# Reviewing a nanobody against an FeS cluster biogenesis domain-containing protein

The starting design was a 114-residue nanobody (VHH) that lay along the strands of an FeS cluster biogenesis domain-containing protein from Eubacteriales. All structures and effects described here are predictions from a structural model, plausible but never measured.

Target sequence: MRFEITHEAEQYIKNNGNSAMVLLGNITGCCGGGGGMVIPEIDLRTSKDLSGYDQIIIGDINIFVDKRIDSKKKIEISLGKFLWIKSLSVELV

Starting nanobody: QVQLQESGGGLVQAGGSLRLSCAASGSRSSNIIMGWYRQAPGKQREFVAISGINTADVAGSVKGRFTISRDNAKNTVYLQMNSLEPEDTAVYYCNVYRNFREYWGQGTQVTVSA

Modelled complex:
């Protein structure tokens, strides 16, 4: 599993408890069947139940990644801003 | 996608109070920016209040009268409006920002009578 985390995002996670969770959001399928679209979300809060997550240590921070996320993808974590308020963003690339 | 449901609007006399609520669904994460905007007839939509996870701010014109708060477990933001004046009459819109995208509610009417 490859990661790209901007310096700003890393500092933001450090300032907010040193942990972040990459989870699956809504899974949507256009035409049914066994396929679905994976839409990632990121949260500074961690789940009480981490059994479905892999822990990855990057520097001084812990990233918990949903095991269902394709390990061939790169996880890109950045710090977004809307007006003057900051929020983490995540993409699978 | 994110879906927004506003509530709490209505008619109130000047000097009164209202509490608006906006529940965001379609996100499993509390890592979203939520806010309030308003639009009076014939005017442009204007910023009222904004909340991140650990930050909150309100427009200068309502500072001291309006307070924003949120329940992160429910992804719900609240706008407490005190000391209302007729100039606060507008449609109030909930707004959410996530992953570089904006989402808007349908709006709730607030009417403040003299």
């Amino acid at each position: 599993m490859r990661f790209e985390i901007t310096h700003e995002a890393e500092q933001y996670i450090k300032n907010n408890g040193n942990s972040a969770m990459v989870l699956l959001g809504n899974i949507t399928g256009c035409c049914g069947g066994g396929g679905g679209m994976v839409i990632p979300e990121i949260d500074l809060r961690t789940s009480k139940d981490l059994s479905g997550y892999d822990q990855i240590i990057i520097g001084d921070i812990n990233i918990f990644v949903d095991k269902r996320i394709d390990s061939k993808k790169k996880i890109e974590i950045s710090l977004g801003k809307f007006l003057w308020i900051k929020s983490l963003s995540v993409e699978l690339v | 996608q994110v879906q927004l449901q506003e509530s709490g609007g209505g008619l109130v006399q000047a000097g009164g109070s209202l509490r608006l609520s906006c529940a965001a669904s379609g996100s499993r994460s509390s890592n979203i920016i939520m806010g309030w905007y308003r639009q009076a007839p014939g005017k442009q939509r204007e910023f009222v209040a904004i909340s991140g996870i650990n930050t909150a701010d309100v427009a200068g014109s309502v500072k001291g009268r309006f307070t924003i708060s949120r329940d992160n477990a429910k992804n719900t933001v609240y706008l407490q409006m005190n000391s209302l004046e007729p100039e606060d009459t507008a449609v109030y819109y909930c707004n959410v920002y996530r992953n570089f995208r904006e989402y808007w509610g349908q709006g709730t009417q607030v009417t403040v009578s003299a």

Numbering runs sequentially along each chain, without an antibody scheme. The nanobody's CDR1 hydrogen-bonded to the target's E41–D43 strand, while CDR2 and framework residue F47 covered the target's hydrophobic F82–I85 stretch. CDR3 reached target E41, F82, S89 and V90. Every substitution was in the nanobody, and each mutant was compared with its parent, the best design up to that point.

## 1. S27N and I33Q

In CDR1, S27 hydrogen-bonded to target E41, and I33 packed against target F82, I85 and S87. The predicted effect of this pair was strongly negative, and the mutant could not be placed with confidence. A polar glutamine may suit that largely hydrophobic patch poorly, though S27N could also have contributed.

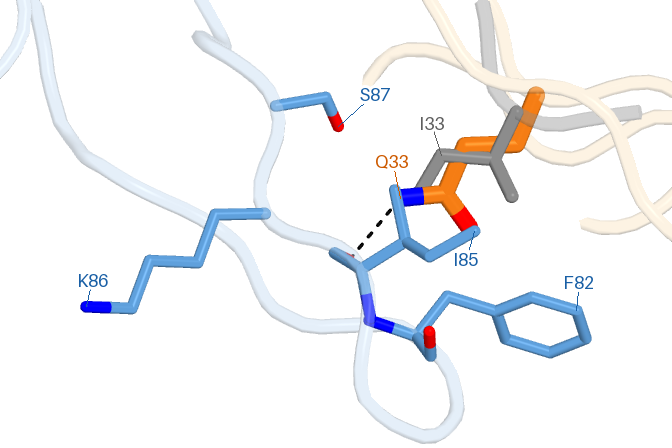
I33Q beside target F82, I85, K86 and S87, with the old side chain gray, the new one orange and the target's residues blue. Dashes in these pictures mark polar contacts in a single prediction; the text follows the consensus of the predictions, so the two can differ.

## 2. D57I and N99E

D57 in CDR2 lay against target W84 and hydrogen-bonded to it, while N99 in CDR3 bonded to the backbone of target V90. Replacing them had a large negative predicted effect, leaving no reliable pose. Isoleucine has no side-chain hydrogen-bonding group, and glutamate would bring negative charge near target E41, so either could have been responsible.

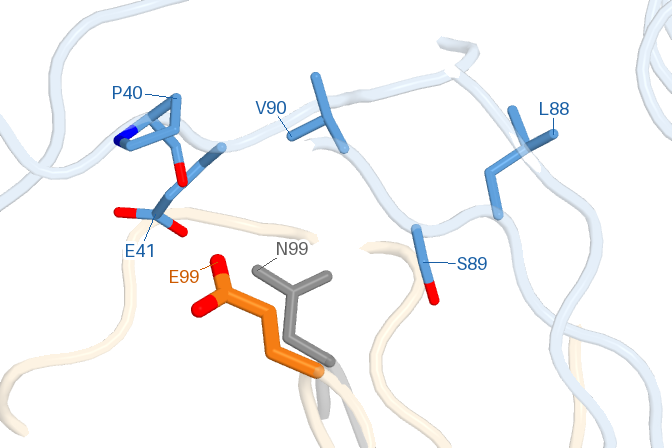
N99E, with the mutant laid onto the parent's pose, near target P40, E41, L88, S89 and V90.

## 3. I50R and D57P

I50 in CDR2 rested on target F82, L83, W84 and I85, and D57 held onto the same tryptophan. Here the predicted effect was sharply negative, with the binding pose uncertain. Arginine probably placed a charge against a nonpolar surface, while proline removed a hydrogen-bonding side chain and restricted the backbone.

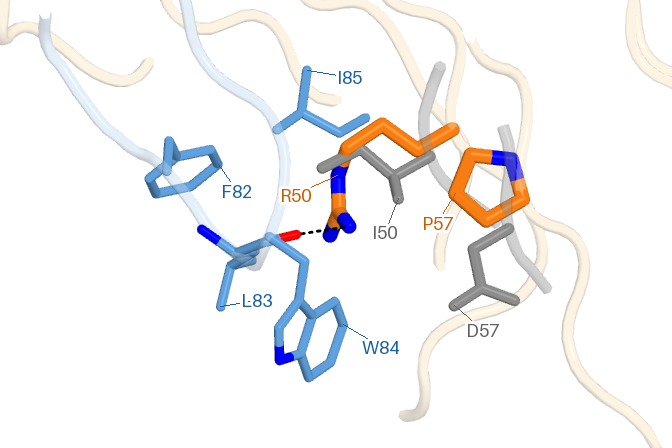
I50R and D57P with target F82, L83, W84 and I85.

## 4. R28Y and N99R

R28 in CDR1 touched target L23 and G25 and hydrogen-bonded to L24 and E41, but sat near the like charge of target R68. N99 bonded to the target's V90 backbone. The predicted effect was negative, and no convincing pose emerged. Any relief of repulsion may have been outweighed by lost contacts or by a long arginine crowding position 99.

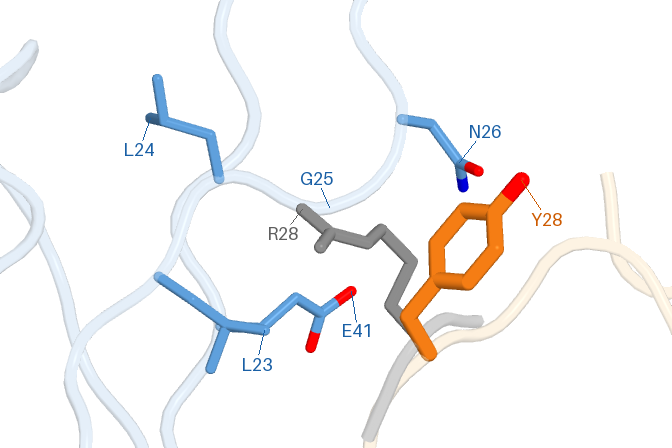
R28Y among target L23, L24, G25, N26 and E41.

## 5. I50V and D57E

These conservative substitutions shortened I50, which covered target F82–I85, and lengthened D57, the partner of target W84. Their predicted effect was neutral, so the parent stayed. V50 no longer reached F82 but kept L83, W84 and I85, and E57 lay on W84 without the hydrogen bond. Preserving each side chain's chemical character apparently sufficed.

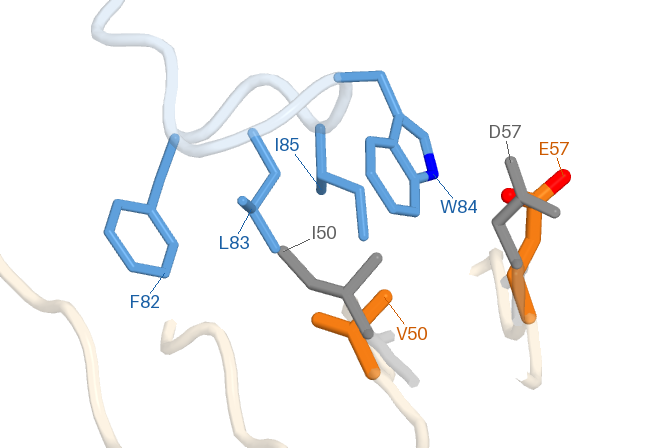
I50V and D57E against target F82, L83, W84 and I85.

## 6. N31I and N99Y

N31 in CDR1 hydrogen-bonded to the backbone of target I42 and L88 and packed against L88, while N99 bonded to the backbone of target V90. Exchanging both asparagines had a negative predicted effect and left the pose unresolved. A small amide can donate and accept hydrogen bonds along exposed backbone, which these more hydrophobic residues probably could not reproduce.

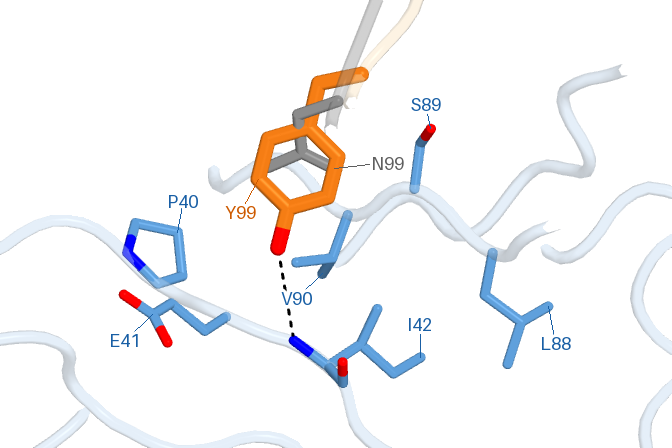
N99Y near target P40, E41, I42, L88, S89 and V90.

## 7. Y97W and F100S

Both original residues were CDR3 aromatics, Y97 on target F82 and F100 on target S89. The predicted effect was negligible. W97 still met F82, and S100 hydrogen-bonded to S89. Elsewhere, R28 lost its packing on target L23, and D57 its hydrogen bond to target W84. The ring at position 100 appeared dispensable.

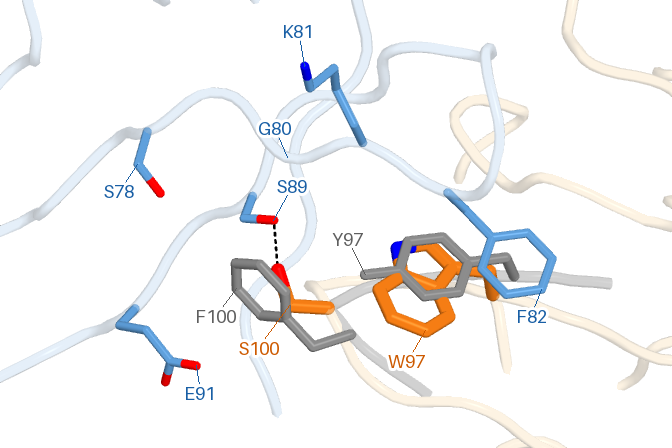
Y97W and F100S with target S78, G80, K81, F82, S89 and E91.

## 8. R98P and F100V

R98 in CDR3 formed a salt bridge with target E41, and F100 leaned on target S89. This mutant's predicted effect was negative, with no trustworthy pose. Since position 100 had already tolerated a smaller residue, proline was the likelier cause: it removes the charge and may distort the loop. Valine was not tested separately.

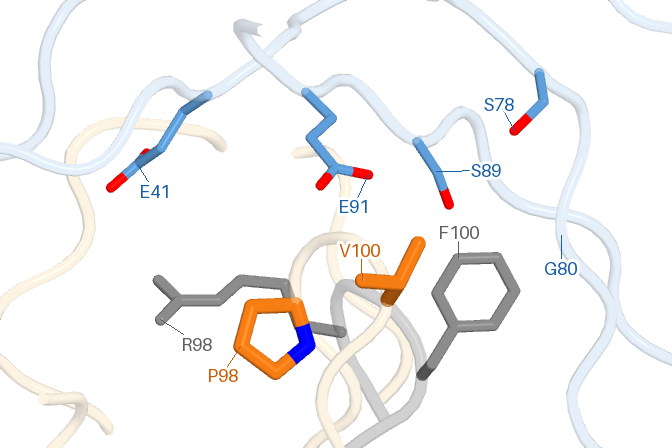
F100V and R98P near target E41, S78, G80, S89 and E91.

## 9. Y97Q and F100H

Y97, lying on target F82, became glutamine, and F100, on target S89, became histidine. The predicted effect was essentially nil. Q97 retained the F82 contact and H100 hydrogen-bonded to S89, although N54 lost its bond to target N16 and E102 left F82. Position 97 apparently did not require an aromatic residue.

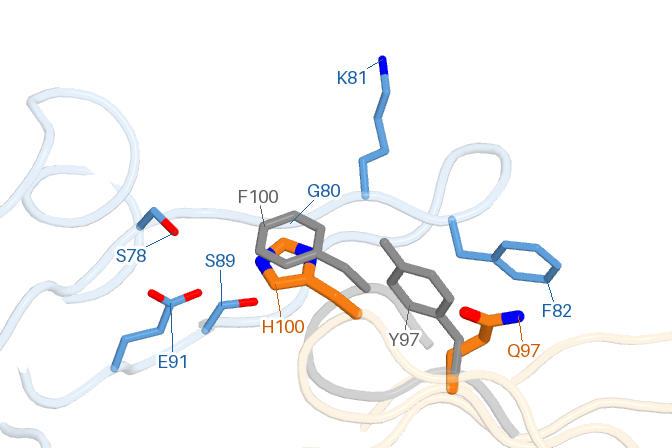
F100H and Y97Q beside target S78, G80, K81, F82, S89 and E91.

## 10. S30G and I53V

S30 in CDR1 hydrogen-bonded to target D43 through both backbone and side chain, while I53 in CDR2 only grazed target L44. Trimming them had no appreciable predicted effect. G30 kept the backbone bond, and V53 made no persistent contact. F100 gained target G80, while the R28 contact with target L23 and the D57 bond to target W84 disappeared. The serine hydroxyl seemed expendable.

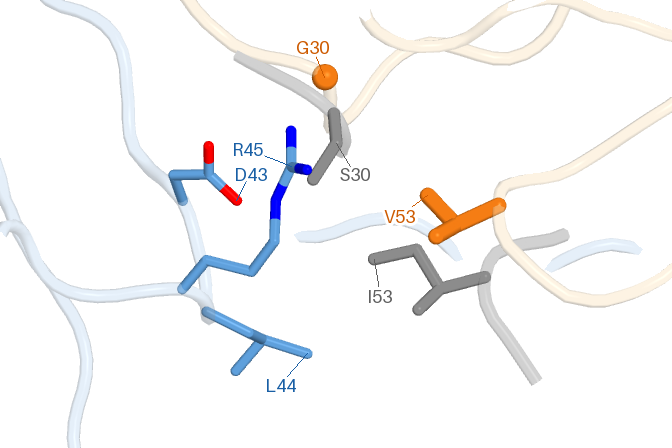
S30G and I53V near target D43, L44 and R45.

## 11. S30L and I53L

The same residues, S30 bonded to target D43 and I53 at the edge of target L44, both became leucine. The predicted effect was positive, and this mutant became the parent.

L30 kept the backbone bond to D43 and packed against target L44 and T46, while L53 brushed target Y12, N16 and L44. In CDR3, R98 added packing on target E41, N99 bonded to the target's P40 backbone, and F100 reached target E91. S27 lost its bond to E41, and R28 let go of target L23 and L24. Added nonpolar contact near L44 plausibly helped, although neither leucine was tested alone.

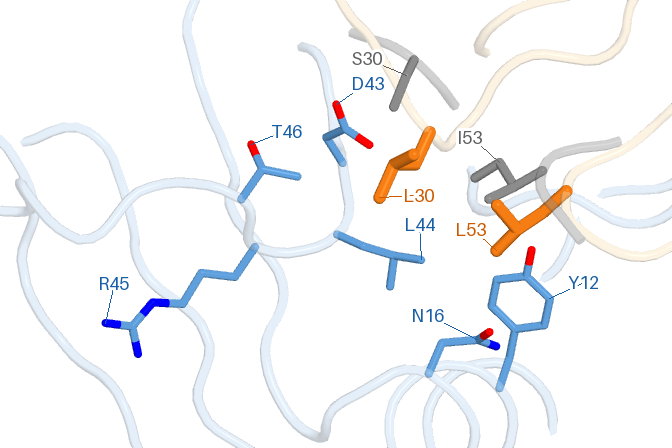
S30L and I53L with target Y12, N16, D43, L44, R45 and T46.

## 12. I33L and N54H

I33 sat on target F82, I85 and S87, and N54 in CDR2 hydrogen-bonded to target N16. Changing them produced a negative predicted effect. L33 and H54 kept those partners, but I50 lost its packing on target W84. Leucine's different branching or histidine's bulk may have shifted the fit over the hydrophobic patch.

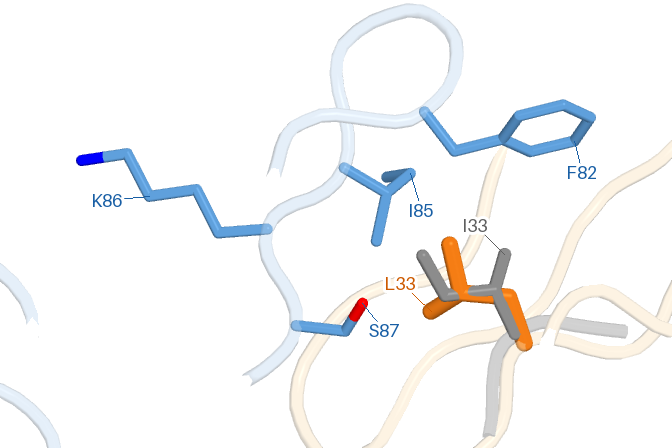
I33L beside target F82, I85, K86 and S87.

## 13. G52M and R98H

G52 in CDR2 just reached target I85, while R98 packed against target E41 and formed a salt bridge with it. The predicted effect was heavily negative, and the model found no dependable pose. Methionine may not fit where glycine sat, and a shorter, mostly neutral histidine is a poor substitute for arginine in a salt bridge.

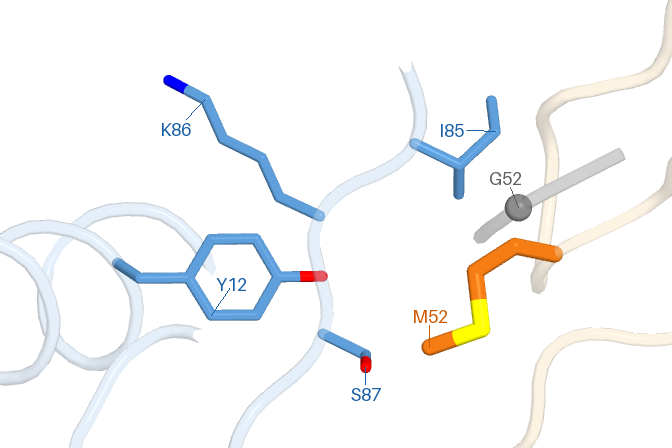
G52M near target Y12, I85, K86 and S87.

## 14. R28E and R101S

In this parent, R28 only skimmed target D43, and R101 in CDR3 lay against target I39. Removing both arginines had a negative predicted effect. E28 lightly touched target D43 and R45, S101 made no lasting contact, and R98 lost its packing on target E41. The lost packing may have mattered, as may a more negative binder facing acidic E41 and D43.

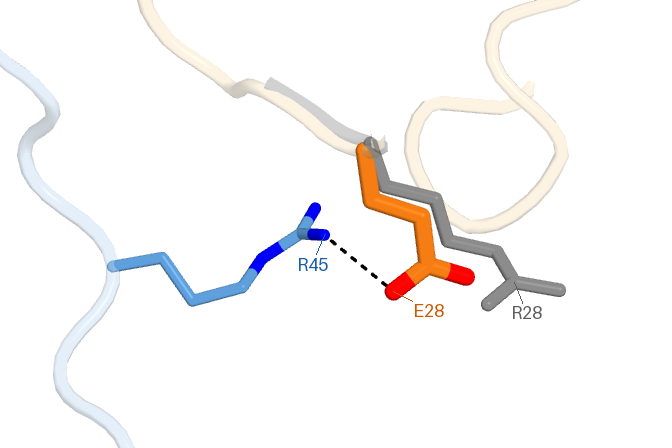
R28E with target R45.

## 15. A56N and F100H

A56 in CDR2 had no regular target partner, whereas F100 touched target S89 and E91. The predicted effect was neither positive nor negative. N56 remained out of steady contact, H100 kept only S89, and R28 picked up target T46. The phenylalanine's contact with E91 seemed to contribute little.

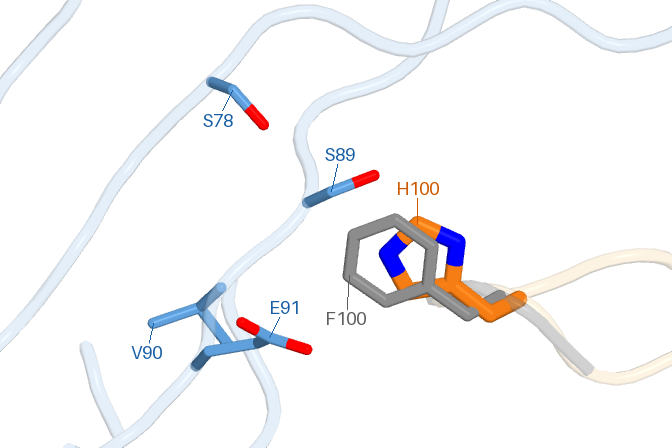
F100H near target S78, S89, V90 and E91.

## 16. R28I and F100N

R28 made only glancing contact with target D43, and F100 rested on target S89 and E91. The predicted effect was strongly positive, and both substitutions joined the leucines in the new parent.

I28 and N100 only brushed D43 and S89, respectively. N99 gained packing on target E41 but lost its bond to target V90, R98 stopped packing on E41, and F47 left target L83. These contacts did not explain so large a gain. The loops may have settled more favorably, but neither substitution could be credited individually.

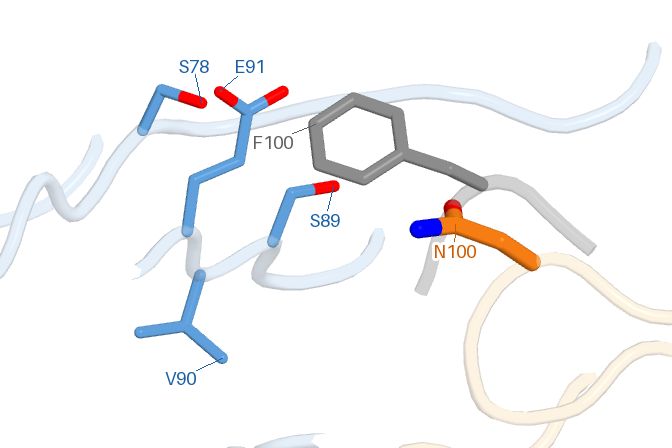
F100N near target S78, S89, V90 and E91.

## 17. L53W and D57E

L53 now packed against target N16, and D57 both touched and hydrogen-bonded to target W84. Enlarging the pair had a strongly negative predicted effect.

E57 preserved the W84 interactions, but W53 hardly reached N16. L30 moved from target L44 to R45, N31 lost packing on target D43, and N100 gained a bond to target S89. Because D57E had been tolerated in mutant 5, the bulky tryptophan was the likelier cause, perhaps by displacing CDR1.

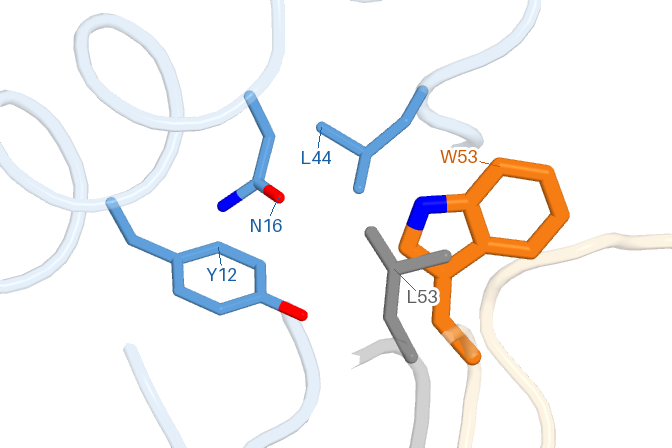
L53W with target Y12, N16 and L44.

## 18. L30Y and I50L

L30 packed on target L44 and bonded through its backbone to target D43, while I50 covered target L83, W84 and I85. The predicted effect proved negative by a wide margin.

Y30 kept the backbone bond but traded L44 for packing and a hydrogen bond with target R45, and S29 lost its bond to D43. L50 retained its partners. Contact with flexible, polar R45 may have been poor compensation for L44, though altered branching at position 50 could also have hurt.

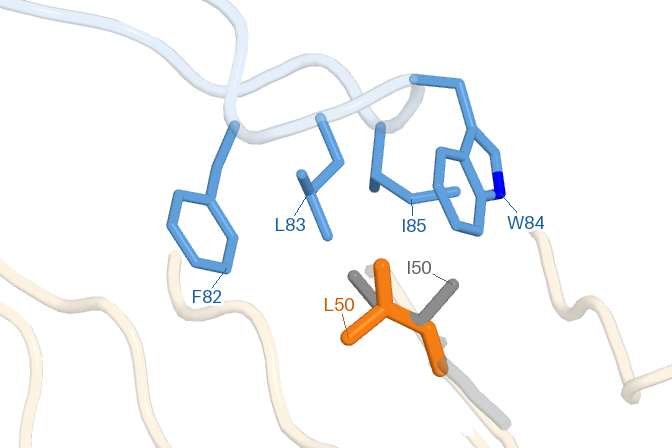
I50L against target F82, L83, W84 and I85.

## 19. N54T and D57N

N54 hydrogen-bonded to target N16, and D57 bonded to and lay against target W84. Although the substitutions were modest, their predicted effect was large and negative. T54 and N57 made only faint contact with those partners, and N99 lost its bond to the target's P40 backbone. Each CDR2 hydrogen bond had lapsed in an earlier neutral mutant, so losing them together, along with the W84 packing, may have been too much.

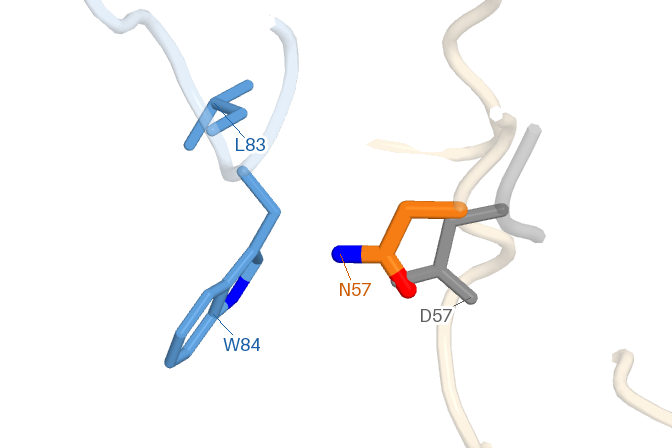
D57N beside target L83 and W84.

## What the target wants from a binder

The best design was mutant 16, carrying R28I, S30L, I53L and F100N. It was predicted to be far better than the start, with a confidently modelled interface.

Final nanobody: QVQLQESGGGLVQAGGSLRLSCAASGSISLNIIMGWYRQAPGKQREFVAISGLNTADVAGSVKGRFTISRDNAKNTVYLQMNSLEPEDTAVYYCNVYRNNREYWGQGTQVTVSA

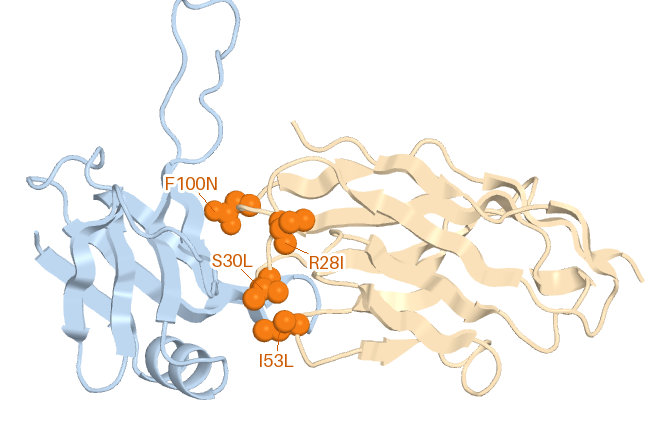
The final complex, with the target pale blue, the binder pale orange and the side chains that differ from the start as orange spheres.

Because substitutions came in pairs, preferences at single positions remain inferences. Along the target's strands, the predictions favored compact polar residues: S29 bonding to target D43, N31 to the backbone of target I42 and L88, and N99 to that of target P40. They also favored R98 opposite target E41. Every mutant that replaced N31, R98 or N99 lost its reliable pose.

Over the target's F82–I85 stretch, the predictions favored branched hydrophobic residues, with isoleucine at 33 and isoleucine or valine at 50. Target W84 was met by F47 and an acidic residue at 57. Leucines at 30 and 53 suited the region around target L44 and N16, with N54 hydrogen-bonding to N16. Positions 97 and 100 accepted several side chains, and the best design paired N100 with I28, though neither made much direct contact.

The predictions argued against charged or polar residues at 33 and 50, large aromatics at 30 and 53, bulk at 52, proline at 57 or 98, and giving up the CDR2 hydrogen bonds to target N16 and W84 together.